# Reading a minibinder's interface with a DUF6707 family protein

The target is a DUF6707 family protein from an unclassified Flavobacterium, possibly a single domain of it.

Target sequence: MIDLLEEIKNKYSKKNIQSLCTKLQKKCSFKSENDIDNLKNLAFWMYILGDTDNTLKLIDLTKDVDFDGKYNIWDYIHTMWALKSRILREKGDVDEAKKVSSAITLNDLTPNKFFDTPEKIKSYRENFIKRTTYEGIGYHEEIENELSNGDIKGANVWRLGSIMKYIRYKEEGIYPDLIEKDDLIEKEINEFIDIVKRT

Starting binder: GKEKFLQLVLVIKAQMQETLERFSDTSLAEEVKAIVEEYEKKVDELKASGSYDKKAARKIYIDFMRAIKKLVMS

Every structure and binding outcome here is a computed estimate, and none has been measured.

## Around the target's W81

Step 1. How would you rate Q to V at position 15 with K to V at position 69: helps, hurts, or neutral?

Prediction: It hurts, and the starting binder remains the incumbent. In helix 1, Q15 trades a hydrogen bond with target R125 for packing on L109. In helix 3, V69 keeps target W81 and adds F67, but loses lysine's bond to the V65 backbone. The new packing may not repay the lost polar contacts.

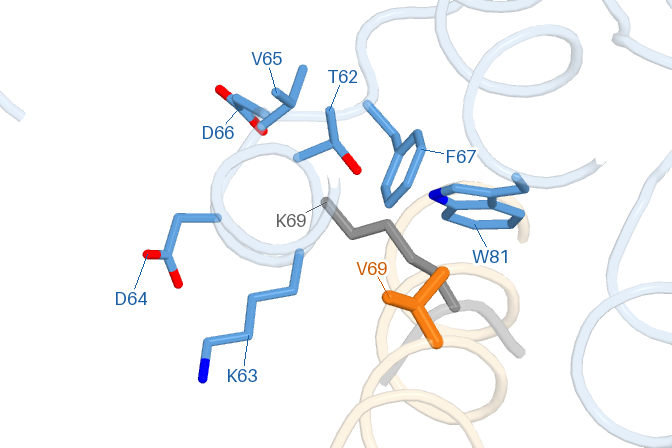
K to V at position 69 near target V65, F67 and W81, with the old side chain gray, the new one orange and target residues blue. The close-ups each come from a single predicted structure, whose polar contacts are dashed; the text follows the consensus of the predictions, so the two can differ.

Step 2. What happens to affinity with Q to K at position 7 and K to H at position 69?

Prediction: Affinity rises sharply, and both substitutions enter the incumbent. Position 7, in helix 1, only grazes target D116 either way. H69 leaves the target's V65 backbone to nestle against F67, W74 and W81 and hydrogen-bond to H78. Binder I62 and R66 also engage target F67, though binder R22 loses its bond to I104. A polar ring plausibly suits this aromatic cluster, but neither substitution is tested alone.

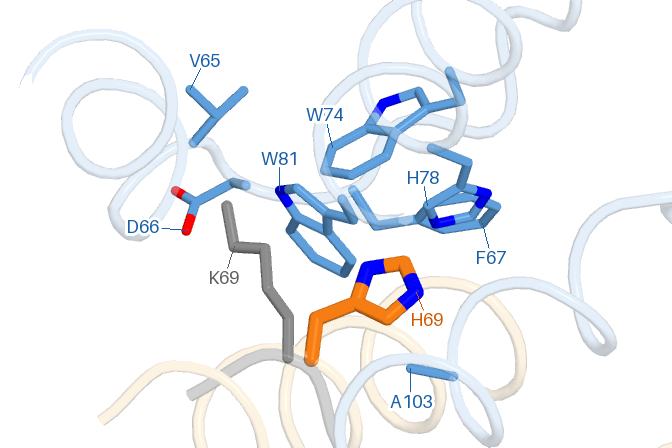
K to H at position 69 among target F67, W74, H78 and W81.

Step 3. With L to E at position 10 and H to R at position 69, does the binder hold on more tightly?

Prediction: Seemingly not; its grip loosens and the incumbent stays. E10, in helix 1, sets a charge against the target's nonpolar P118, where leucine lay. R69 keeps target W81 but reaches for the K63 and V65 backbone, leaving F67, W74 and H78. Either change could be costly.

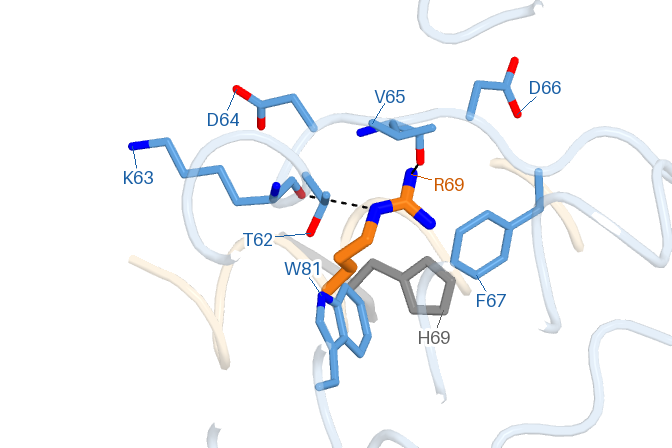
H to R at position 69 beside target K63, V65 and W81.

Step 4. Does M to I at position 65 with M to Q at position 73 help, hurt, or do neither?

Prediction: It helps, and both join the incumbent. Along helix 3, I65 keeps target F67 but releases L106, while Q73 keeps target K63 but releases W81. Binder R22 regains its bond to the target's I104 backbone. With less packing at both positions, the contacts do not readily explain the gain.

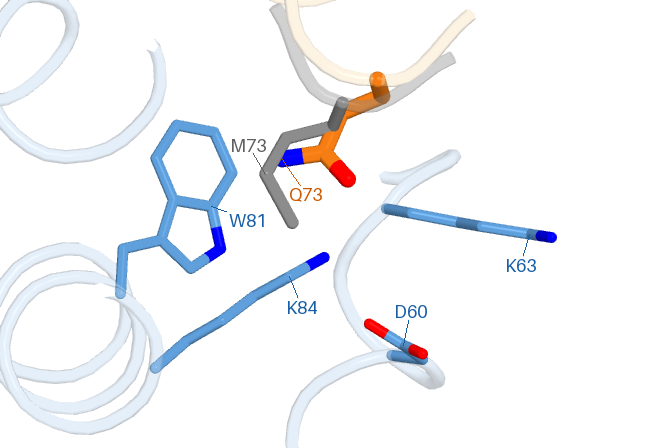
M to Q at position 73 near target K63 and W81.

## The target's K99–A103 stretch and the neighboring aromatics

Step 5. How does affinity respond to F to N at position 23 and I to V at position 65?

Prediction: It falls steeply, so neither is kept. F23, in helix 1, lies across target K99, S102 and A103; asparagine exchanges that packing for hydrogen bonds to S102, while binder R22 loses its own. V65 still touches target F67. Polar bonds may be a poor substitute for the ring's broad surface.

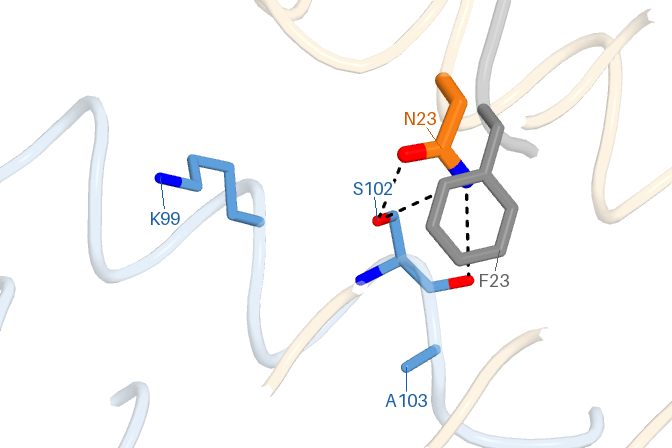
F to N at position 23 beside target K99, S102 and A103.

Step 6. Is the grip tighter with H to F at position 69 and V to Q at position 72?

Prediction: Seemingly not; it loosens greatly, and the incumbent stands. F69 packs on target K63 and W81, losing F67, W74 and the H78 bond. Q72, in helix 3, adds target K99 but brings a polar group to V100 and A103, a nonpolar patch that probably suits valine better.

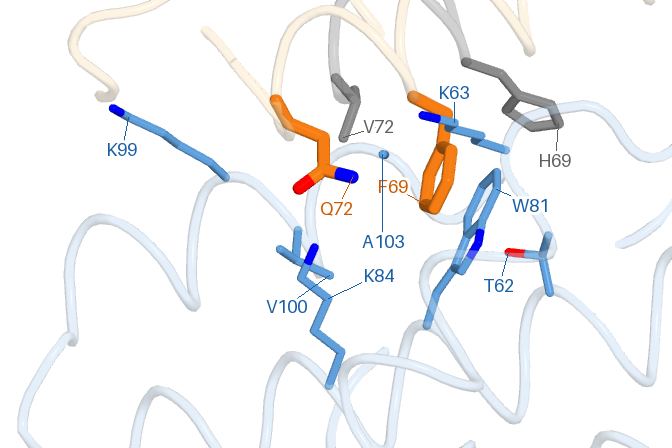
H to F at position 69 and V to Q at position 72, with target K63, W81, V100 and A103.

Step 7. How would you rate Y to N at position 61 with H to F at position 69?

Prediction: It hurts badly, and both are dropped. N61, in helix 3, still meets target P111, without a ring to lay against it. F69 now packs on target F67, H78, W81 and A103, but cannot donate histidine's hydrogen bond. Aromatic packing alone may be insufficient, though position 61 could share the blame.

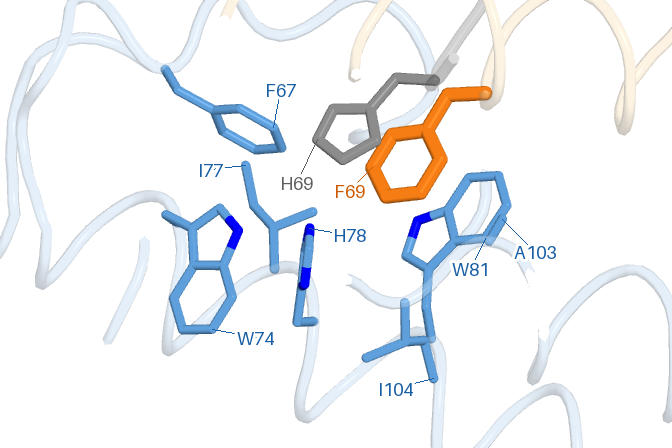
H to F at position 69 among target F67, H78, W81 and A103.

Step 8. What becomes of affinity with L to T at position 8 and F to H at position 23?

Prediction: It drops sharply, leaving the incumbent unchanged. Both helix 1 residues become more polar: L8 had packed on target P111, and F23 on K99, S102 and A103. The variant cannot be placed reliably on the target, so its contacts offer no explanation.

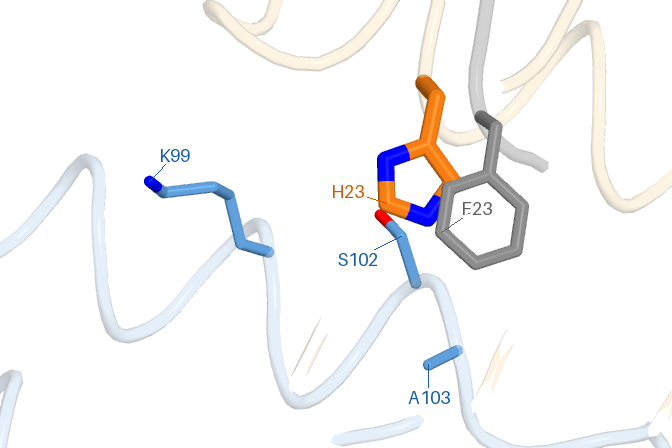
F to H at position 23 near target K99, S102 and A103.

Step 9. Do H to D at position 69 and V to Y at position 72 tighten the hold?

Prediction: Seemingly not; it is much weaker, and neither is retained. D69 preserves the bond to target H78 and touches W81, but loses F67 and W74. Y72 spreads beyond target V100 and A103 to W81 and K99. The H78 bond may need a ring alongside it, or tyrosine may be too bulky.

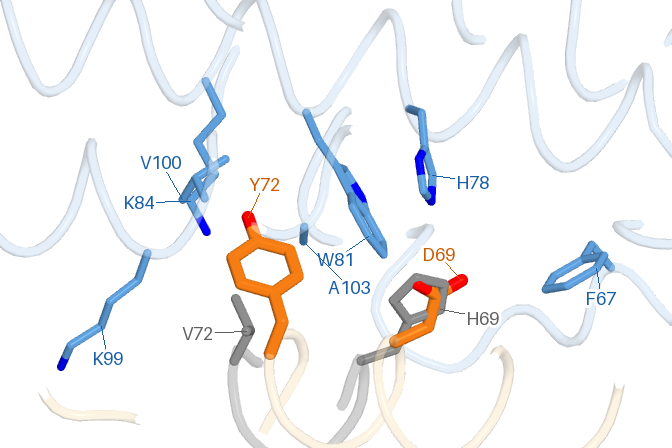
V to Y at position 72 and H to D at position 69, with target H78, W81, V100 and A103.

## The target's proline-bearing loop and the rim

Step 10. Is Y to I at position 61 with Q to W at position 73 helpful, harmful, or neutral?

Prediction: It hurts, and the incumbent remains. I61 loses tyrosine's hold on target P111. W73 extends beyond target K63 to D60, W81 and K84, yet binder I62, I65 and R66 lose contacts with target F67. The large ring may gain the rim at the center's expense.

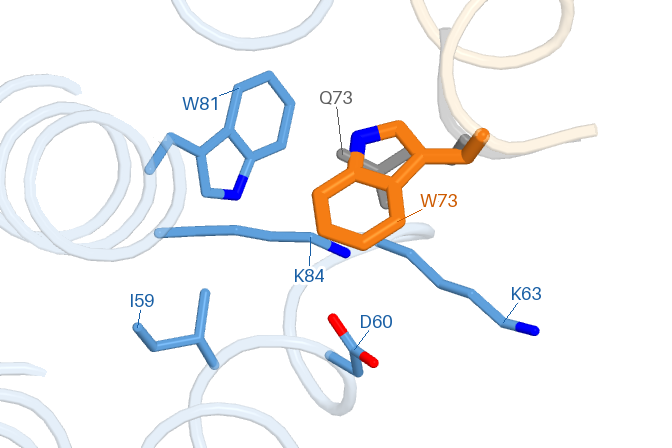
Q to W at position 73 near target D60, K63, W81 and K84.

Step 11. Where does affinity go with K to M at position 7 and L to F at position 10?

Prediction: It falls a long way, so both are discarded. K7 rests on target T117 in the incumbent; methionine adds D116 and P118 but removes a positive charge near an acid. F10 keeps target P118, while binder V11 loses it. Crowding around that proline is one possible cause.

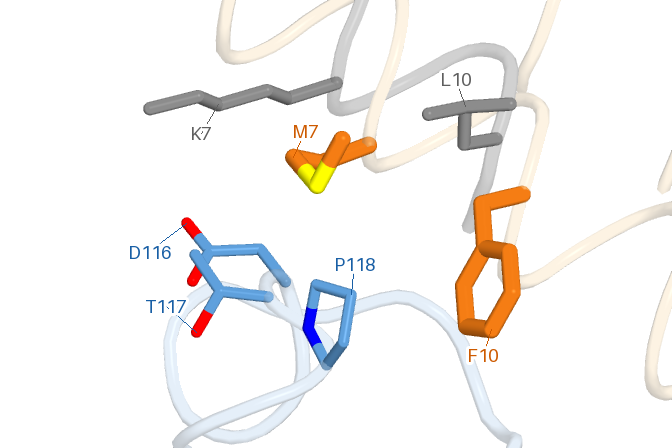
K to M at position 7 and L to F at position 10 against target D116, T117 and P118.

Step 12. Does the binder cling more tightly with R to A at position 22 and I to V at position 65?

Prediction: Seemingly not; its grip slackens and the incumbent holds. A22, in helix 1, keeps the backbone bond and packing with target S102, but cannot reproduce arginine's bond to the I104 backbone. V65 shifts from target F67 to W74 and L106. Either lost contact might matter.

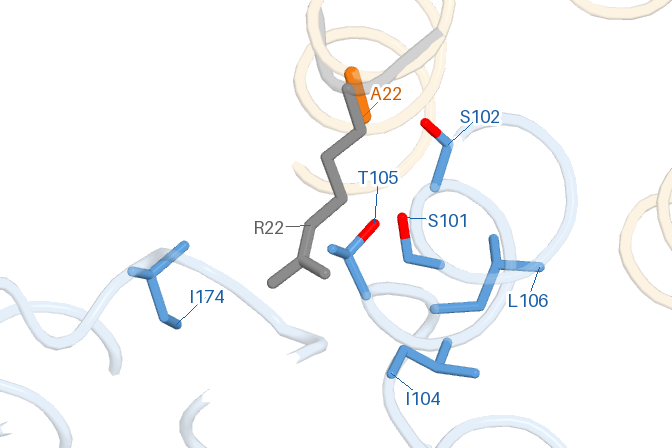
R to A at position 22 near target S102 and I104.

Step 13. How would you rate D to F at position 25 with Y to R at position 61?

Prediction: It hurts severely, and neither carries forward. D25, in a binder loop, merely brushes target K98, while Y61 packs on P111. The substitutions swap a charge for a ring and a ring for a charge, but without a trustworthy modelled placement, the cause stays open.

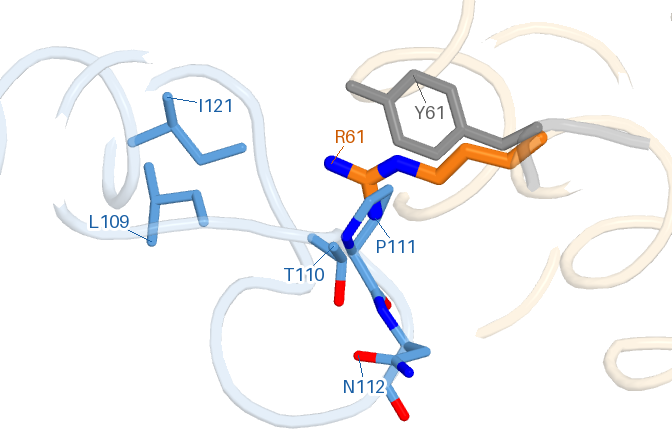
Y to R at position 61 near target P111 and N112, with the variant overlaid on the earlier design's pose.

## Where helices 1 and 3 meet the target

Step 14. What happens to affinity with V to M at position 11 and H to R at position 69?

Prediction: It falls sharply, and the incumbent stays. M11, in helix 1, keeps target I121 but moves from T117 and P118 to L109 and F115. R69 again bonds to the target's K63 and V65 backbone, giving up W74 and H78. Both longer side chains appear to overshoot their former niches.

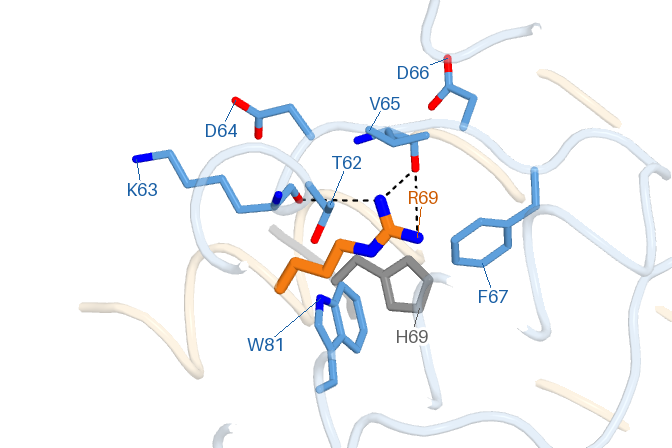
H to R at position 69 with target K63, V65, F67 and W81.

Step 15. Do F to Y at position 23 and R to W at position 66 strengthen the grip?

Prediction: Seemingly not; it weakens greatly, and neither is adopted. Y23 bonds to the target's K99 and A103 backbone but stops packing on A103. W66, in helix 3, packs along target V65–F67 and bonds to D66, forfeiting arginine's bond to the F67 backbone. The new bonds may come at the cost of a snug fit.

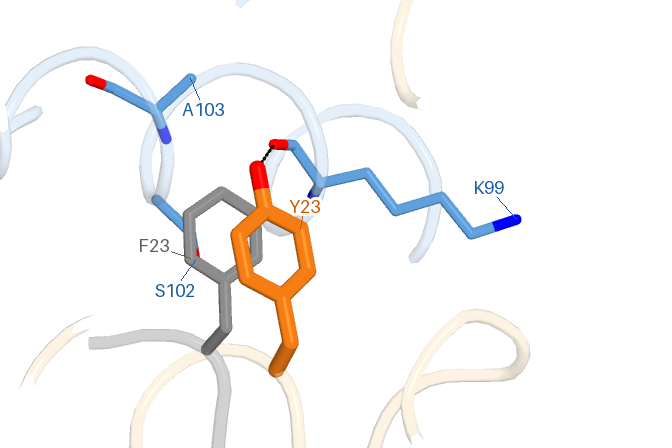
F to Y at position 23 beside target K99, S102 and A103.

## What this target wants

The best design comes from step 4, carries K7, I65, H69 and Q73, and is predicted to bind far better than the start, with a confidently modelled interface.

Final binder: GKEKFLKLVLVIKAQMQETLERFSDTSLAEEVKAIVEEYEKKVDELKASGSYDKKAARKIYIDFIRAIHKLVQS

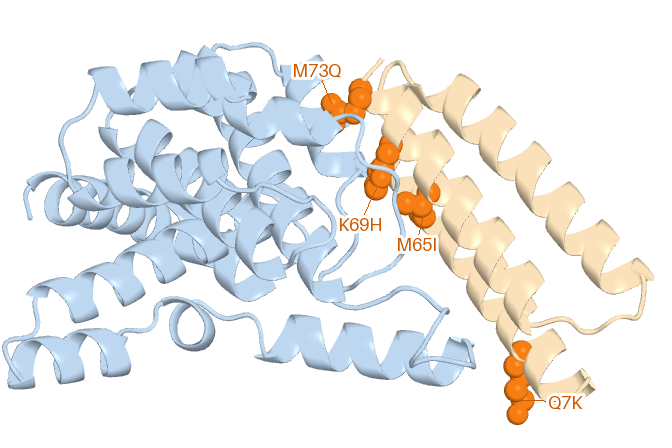
The final complex, with the target pale blue, the binder pale orange and side chains that differ from the start as orange spheres.

Because substitutions come in pairs, single-position preferences are inferences. On helix 3, the predictions favor histidine at 69, combining ring packing on target F67, W74 and W81 with a hydrogen bond to H78. They favor binder I62, I65 and R66 gathered around target F67, tyrosine at 61 on target P111, a small hydrophobe at 72 on target V100 and A103, and glutamine at 73 by target K63.

On helix 1, they favor phenylalanine at 23 across target K99, S102 and A103, and arginine at 22 reaching the target's I104 backbone. Compact hydrophobes at 8, 10 and 11 cover the target's P111–I121 stretch, with binder K7 alongside and binder E18 forming a salt bridge to target R125.

The predictions argue against replacing H69, making position 23 polar, removing the ring at 61, and adding bulk merely to touch more surface, especially when the hold on target F67 slips as a result.